# Substitutions in a minibinder against a DUF4825 protein

The target is a DUF4825 domain-containing protein from Bacteroidota, possibly one domain of it. The binding site spans several helices and adjoining loops, which a 64-residue minibinder meets mainly with its strands and loops. All structures and outcomes here are computed predictions, not measurements.

Target sequence: MKLQFNLILSAITFITLSCNDGKKTEKAENETTLNHTKIGSDLEKLKTEASRLRGGGSVKNVELKDGKATITYVKNYSEYKELNPQSNVTEKQLKEYWSSGNAIQKTLVEGSVKLMKNLDFINQVEITIPFENENYNINVKKEELEKFIRKDFSEITNTWTESFIDPYVYNKKGRQEFYNKFNNKK

Starting binder: MLKFFYDPEENRLKGIIEEGGKIIDAVDVPATVKSKEELEEYIDDENATEELKKEFLEFAEKFL

A model of the two together, with the target as the first chain:
Amino acid sequence: MKLQFNLILSAITFITLSCNDGKKTEKAENETTLNHTKIGSDLEKLKTEASRLRGGGSVKNVELKDGKATITYVKNYSEYKELNPQSNVTEKQLKEYWSSGNAIQKTLVEGSVKLMKNLDFINQVEITIPFENENYNINVKKEELEKFIRKDFSEITNTWTESFIDPYVYNKKGRQEFYNKFNNKK
Amino acid sequence: MLKFFYDPEENRLKGIIEEGGKIIDAVDVPATVKSKEELEEYIDDENATEELKKEFLEFAEKFL
């Protein structure tokens, strides 16, 4: 009884979707292979979506772990050129792009929620943008977002413009409120 | 590469500059903007390069 409920079975078949018998071994191997392939594919999807964020050419590092995306932007032009050695972007142009808090906060606020909207395997996003000796950071969990907006995530995404974009990305006061709620203490 | 388009999900007019599939520069406005003055206010609030802002204004004016 206890051993059966403890089900060491659960450990084996839990590659979560694994099954039994002769198929048990084969199925477990296949599900492990499929899960590894899916995780790798998910990371590549995340990297692609991160490159499509505001200033995505400045994304230095992308990590995915347990449904959490962690995104870090370059800290200066030197790092930008290391990532993009053939880019025609100048140091002046890069600084102009990030020189206002509007670009940084829009990137943090919009990017954190947009990644979760576009990638259904993500439930938390942390983004860090270093600029002029400051680290600007946001850390948004889907559940906390729902509480903040007072809507289920499906409703937020189904009414995207009214529920999120207009009130929190393109409204300066709402953007500041969102950023204040979800930024980490330094 | 410079691209201008309408985003129906966000109901916004958008302009981007891409290099190798990465977005380098971006600007956008609500598609509900009704005047050039309002349009210029939105664009002025964006931190895009002056080249993109100028080209985007010319594009977006067509929808007023």

Each variant is built on the best design so far and compared with it. Residues belong to the binder unless marked as the target's.

## Glu18Ile

Evaluate the effect of Glu18Ile on affinity for the target.

Result: Predicted affinity decreases. Glu18, on strand 2, forms a salt bridge with target Arg52. Isoleucine cannot pair with that charge, and the variant has no reliable placement, suggesting that the bridge helps anchor the binder.

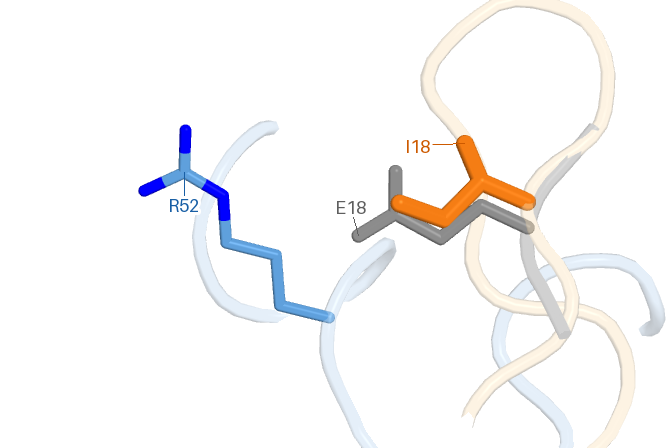
Glu18Ile beside target Arg52, with the old side chain gray, the new one orange and target residues blue. Throughout, dashed lines are the polar contacts of just the one model drawn; the description keeps to bonds found in a majority of the models.

## Asp25Ala

Does Asp25Ala bring about stronger binding?

Result: Yes, much stronger binding is predicted, and this becomes the best design so far. On strand 3, Asp25 only grazes target Tyr97, whereas alanine rests against it. A methyl group probably suits the aromatic ring better than a carboxylate, which is costly to strip of water. Ile24 also gains contact with target Val89.

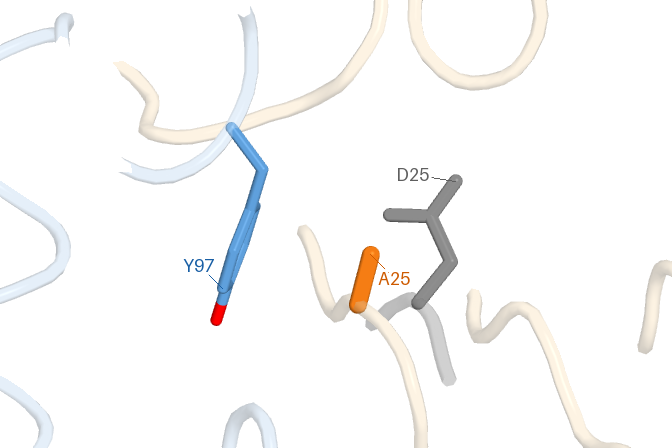
Asp25Ala beside target Tyr97.

## Thr49Leu

How does Thr49Leu change affinity?

Result: It probably leaves it unchanged, so Thr49 stays. This loop threonine lies against target Gln93, and leucine reaches target Tyr97 as well. Lost hydrogen bonds from Glu19 and Glu50 may offset the extra packing.

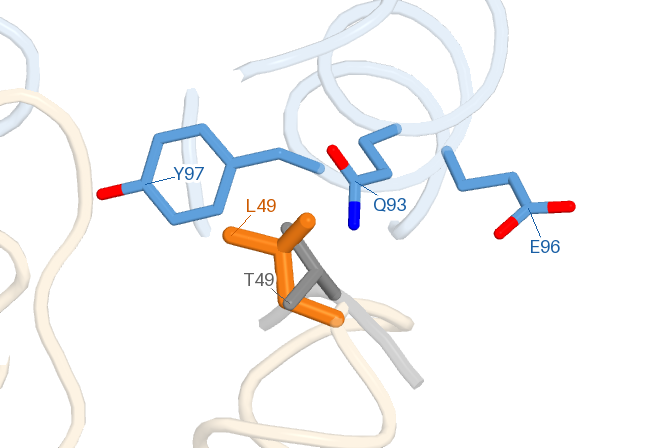
Thr49Leu with target Gln93, Glu96 and Tyr97.

## Arg12Met and Ile23Ser

Is there any binding benefit from Arg12Met with Ile23Ser?

Result: None; the pair is a major predicted liability. Arg12, on strand 2, leans on target Tyr170. Ile23, on strand 3, packs against target Arg52 and makes backbone hydrogen bonds with target Ser51, Gly56 and Gly57. The variant finds no convincing pose, and either substitution could be responsible.

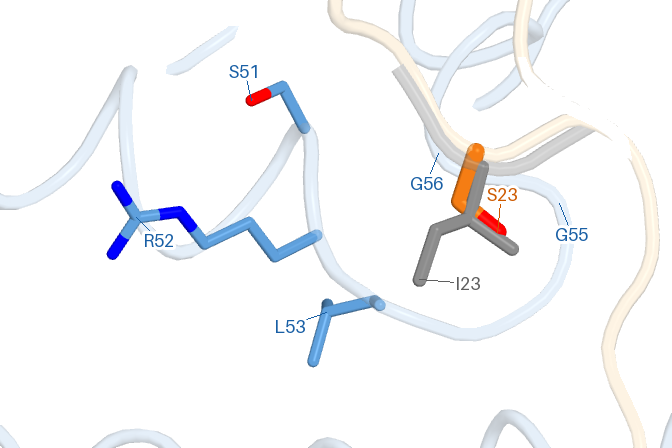
Ile23Ser near target Ser51, Arg52 and Gly56.

## Glu18Arg and Ala26Ser

Is complex formation favoured or disfavoured by Glu18Arg with Ala26Ser?

Result: It is strongly disfavoured in the prediction. Arg18 loses the bridge to target Arg52 and finds no lasting partner. On strand 3, Ser26 skims target Arg54 and Tyr97 just as alanine does. The charge reversal is the likelier cause, given Glu18Ile.

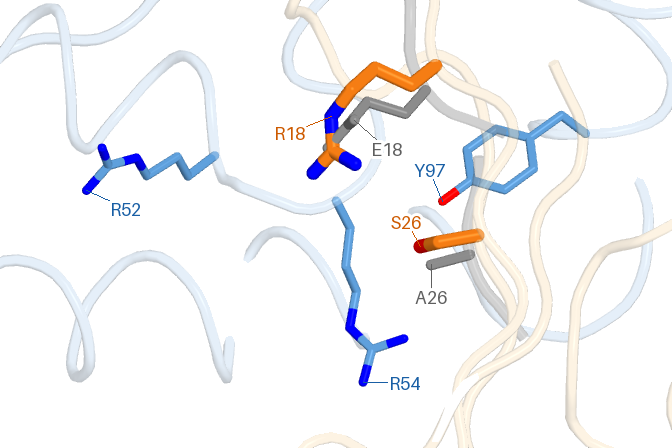
Glu18Arg and Ala26Ser with target Arg52, Arg54 and Tyr97.

## Lys22Trp and Asn47Val

Could you please tell me whether the variant with Lys22Trp and Asn47Val loses or gains affinity?

Result: It loses much of its predicted affinity. Lys22, on strand 3, touches target Ser51 and Gly57 and hydrogen-bonds to target Asn84. Tryptophan instead reaches target Tyr80, Val89 and Leu94, while loop residue 47 stays against target Tyr97 and Ala103. The binder shifts, and Glu18 and Glu19 lose their holds on target Arg52 and Ser87, which may outweigh the new packing.

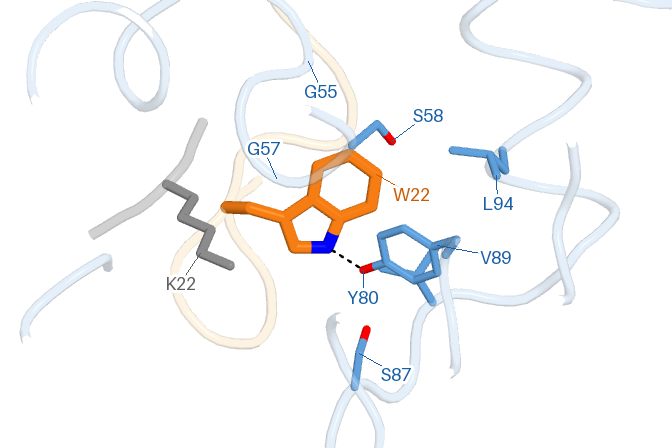
Lys22Trp with target Gly57, Tyr80, Val89 and Leu94.

## Ile23Phe

Evaluate the effect of Ile23Phe on affinity.

Result: Predicted affinity decreases sharply. Phenylalanine keeps the backbone bonds and the contact with target Arg52, but that arginine loses both its bridge to Glu18 and its hydrogen bond with the Gly21 backbone. Isoleucine's shape may hold it in position for these partners.

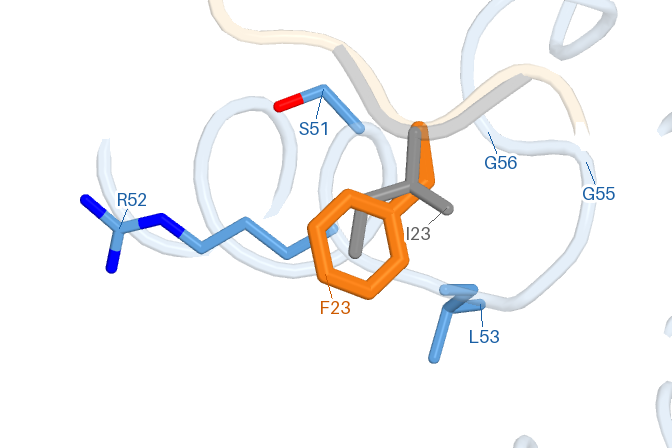
Ile23Phe near target Ser51, Arg52 and Gly56.

## Tyr42Leu and Ala48Ser

Do Tyr42Leu and Ala48Ser bring about stronger binding?

Result: Yes, stronger binding is predicted, and both are carried forward. Residue 42, in helix 1, has no persistent target contact in either form, and loop residue 48 only brushes target Glu96 and Tyr97 before and after. The contacts do not explain the gain.

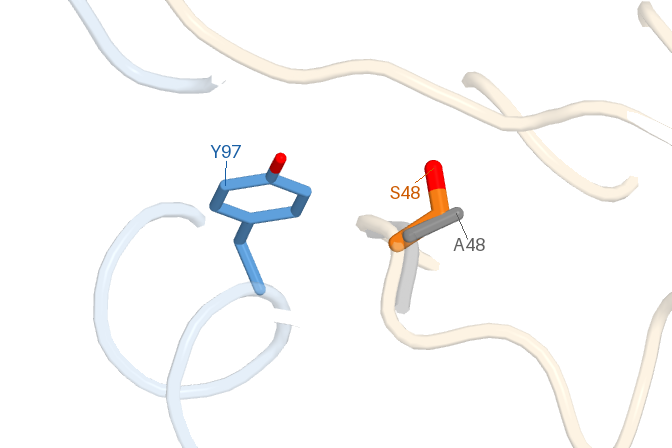
Ala48Ser beside target Tyr97.

## Phe5Met and Glu50Arg

How do Phe5Met and Glu50Arg change affinity?

Result: They probably leave it unchanged, and neither is kept. Residue 5, on strand 1, makes no regular target contact either way. In helix 2, Arg50 loses glutamate's packing against target Glu96 but keeps the backbone hydrogen bond. Despite the opposite charges, no salt bridge forms.

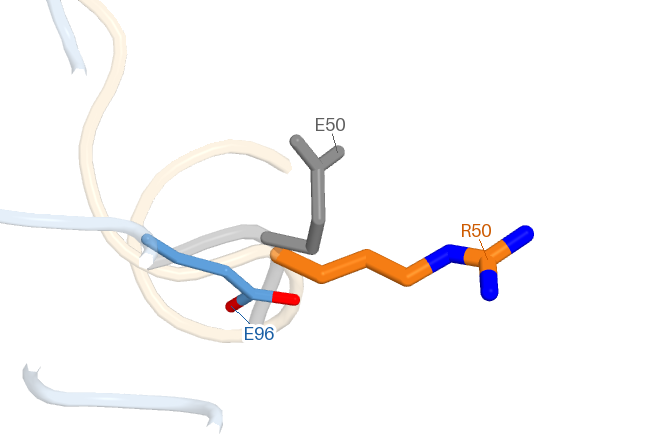
Glu50Arg beside target Glu96.

## Lys22Asn and Ile23Val

Is there any binding benefit from Lys22Asn with Ile23Val?

Result: None; predicted binding suffers badly. Asn22 gives up target Asn84 and hydrogen-bonds to target Gly57 and Ser58. Val23 loses isoleucine's backbone bonds and its contact with target Arg52. The binder moves and the Glu18 bridge breaks, so the new bonds seem a poor trade.

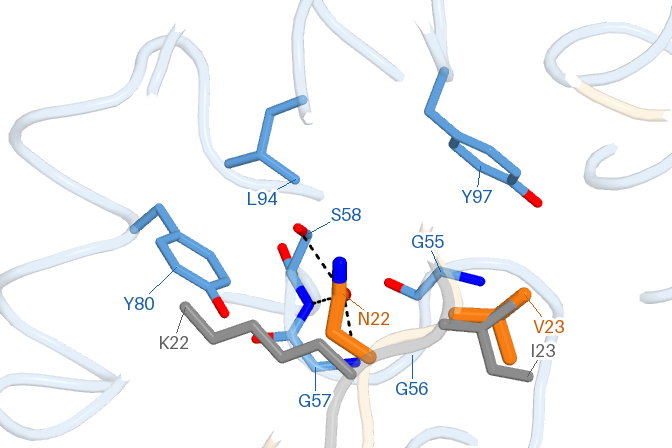
Lys22Asn and Ile23Val near target Gly57, Ser58 and Tyr80, with the old binder laid onto the new pose.

## Ala26Glu

Is complex formation favoured or disfavoured by Ala26Glu?

Result: The prediction disfavours it. Where alanine makes little contact, glutamate forms a salt bridge with target Arg54 and a hydrogen bond with target Tyr97. However, Asp28 loses its bridge to target Lys106. Crowding two acids together, or partly burying a charge, may cost more than the new bonds return.

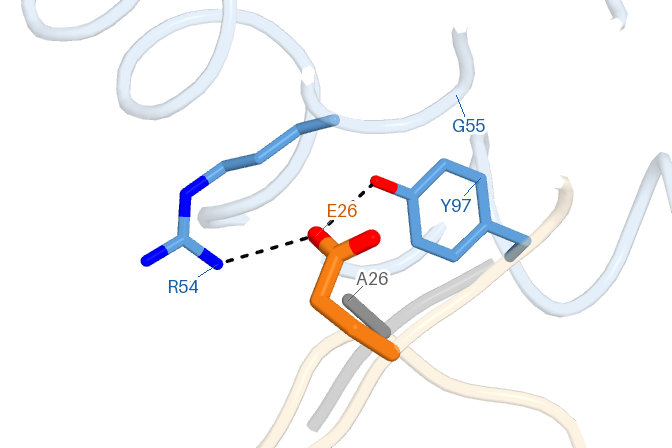
Ala26Glu with target Arg54, Gly55 and Tyr97.

## Glu19Lys and Asn47Pro

Would you kindly say whether the variant with Glu19Lys and Asn47Pro loses or gains affinity?

Result: It loses predicted affinity heavily, with no dependable pose. Glu19, on strand 2, hydrogen-bonds to target Ser87 and the backbone of target Asn88. Asn47 bonds to target Ser100 and the backbone of target Asn102 and Ala103. Lysine reverses a charge and proline constrains the loop; either could disrupt the fit.

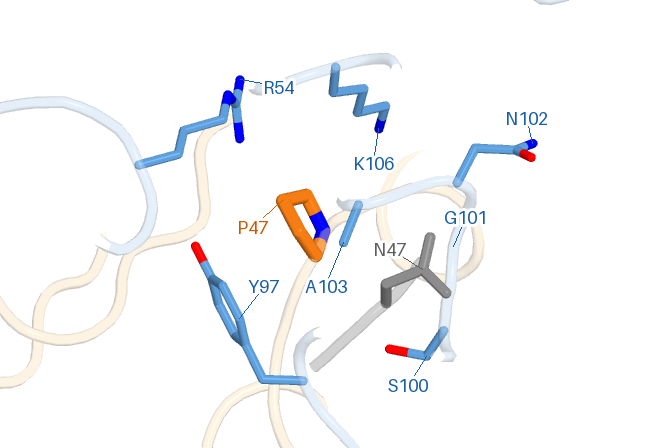
Asn47Pro near target Ser100, Asn102 and Ala103.

## Asp28Ser, Glu46Asp and Asn47Ser

Evaluate the combined effect of Asp28Ser, Glu46Asp and Asn47Ser on affinity.

Result: Predicted affinity increases, and all three are kept. On strand 3, Ser28 trades salt bridges with target Arg54 and Lys106 for a hydrogen bond to target Tyr170. In the loop, Asp46 preserves the bridge to target Lys106, and Ser47 sheds asparagine's hydrogen bonds but nestles against target Tyr97 and Ala103. Ser48 gains a backbone bond to target Ser100, and Glu9 a bridge to target Lys117. Shorter side chains may seat the binder better, though none can be credited alone.

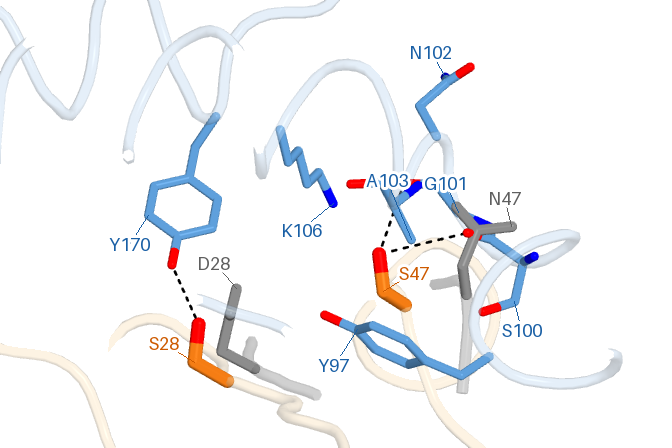
Asp28Ser and Asn47Ser with target Tyr97, Ala103, Lys106 and Tyr170.

## Glu9Asn, Ala25Gly and Asp46Phe

Do Glu9Asn, Ala25Gly and Asp46Phe bring about stronger binding?

Result: No, predicted binding weakens greatly. Loop residue 9 loses its bridge to target Lys117 and its contact with target Trp160, while Gly25 scarcely reaches target Tyr97. Phe46 exchanges the bridge to target Lys106 for packing against target Arg54, Tyr97 and Ala103. Any of these changes may contribute.

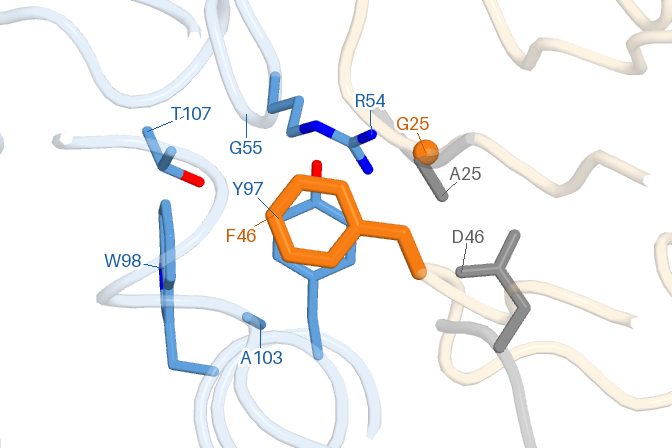
Ala25Gly and Asp46Phe near target Arg54, Tyr97 and Ala103, with the old binder laid onto the new pose.

## Ile23Ala and Asp46Val

How do Ile23Ala and Asp46Val change affinity?

Result: They probably lower it a great deal. Ala23 keeps the backbone bonds but no longer touches target Arg52, which again loses Glu18 and Gly21. Val46 cannot form the bridge to target Lys106. Both losses plausibly matter.

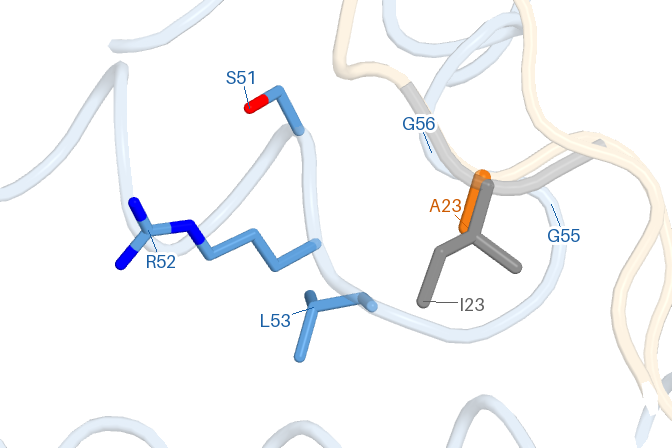
Ile23Ala near target Ser51, Arg52 and Gly56.

## Glu9Val and Ser47Trp

Is there any binding benefit from Glu9Val with Ser47Trp?

Result: None; they are a severe predicted liability. Val9 still touches target Trp160 but lacks the bridge to target Lys117. Trp47 adds contacts with target Arg54, Gly55 and Trp98, while Ile24 and Ala25 come away from target Val89 and Tyr97. The large ring may prop the interface open, although the lost charge could also matter.

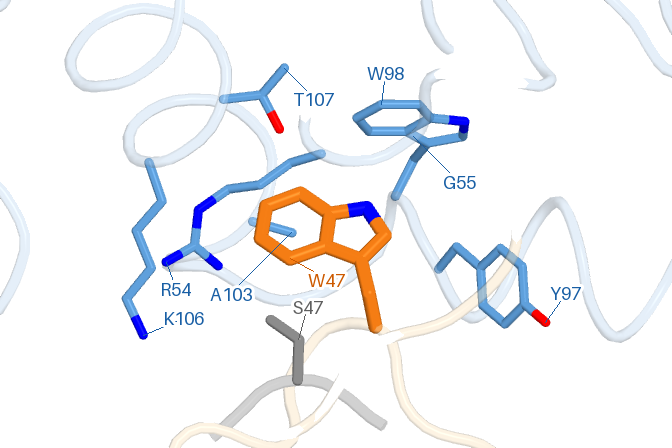
Ser47Trp with target Arg54, Tyr97, Trp98 and Ala103, with the old binder laid onto the new pose.

## What this target wants from a binder

The best design overall carries Asp25Ala, Asp28Ser, Tyr42Leu, Glu46Asp, Asn47Ser and Ala48Ser. It is predicted to bind far better than the starting binder, with a confidently modelled interface.

Final binder: MLKFFYDPEENRLKGIIEEGGKIIAAVSVPATVKSKEELEELIDDDSSTEELKKEFLEFAEKFL

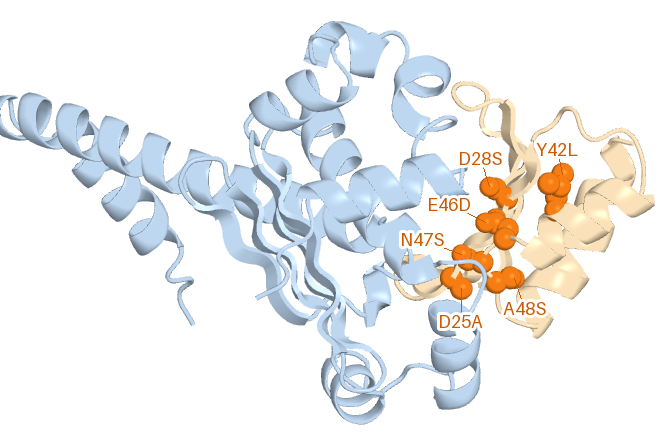
The final complex, with the target pale blue, the binder pale orange and side chains that differ from the start as orange spheres.

The predictions favour preserving the network around target Arg52: an acid at binder position 18, the Gly21 backbone, and isoleucine at 23, whose backbone also pairs with the target. Every variant that replaces Glu18 or Ile23 fares worse.

Against target Tyr97, they favour alanine at binder position 25. Evidence from combined substitutions also supports serine at 28 and 47, acids at 9 and 46 facing target Lys117 and Lys106, and keeping Glu19 and Lys22 beside target Ser87 and Asn84. Positions 49 and 50 tolerate the changes tried.

The predictions argue against acids at 25 or 26 and, less directly, against bulky aromatics at 22, 46 or 47. Extra contacts appear to be worth little here when they displace those that already hold the binder in place.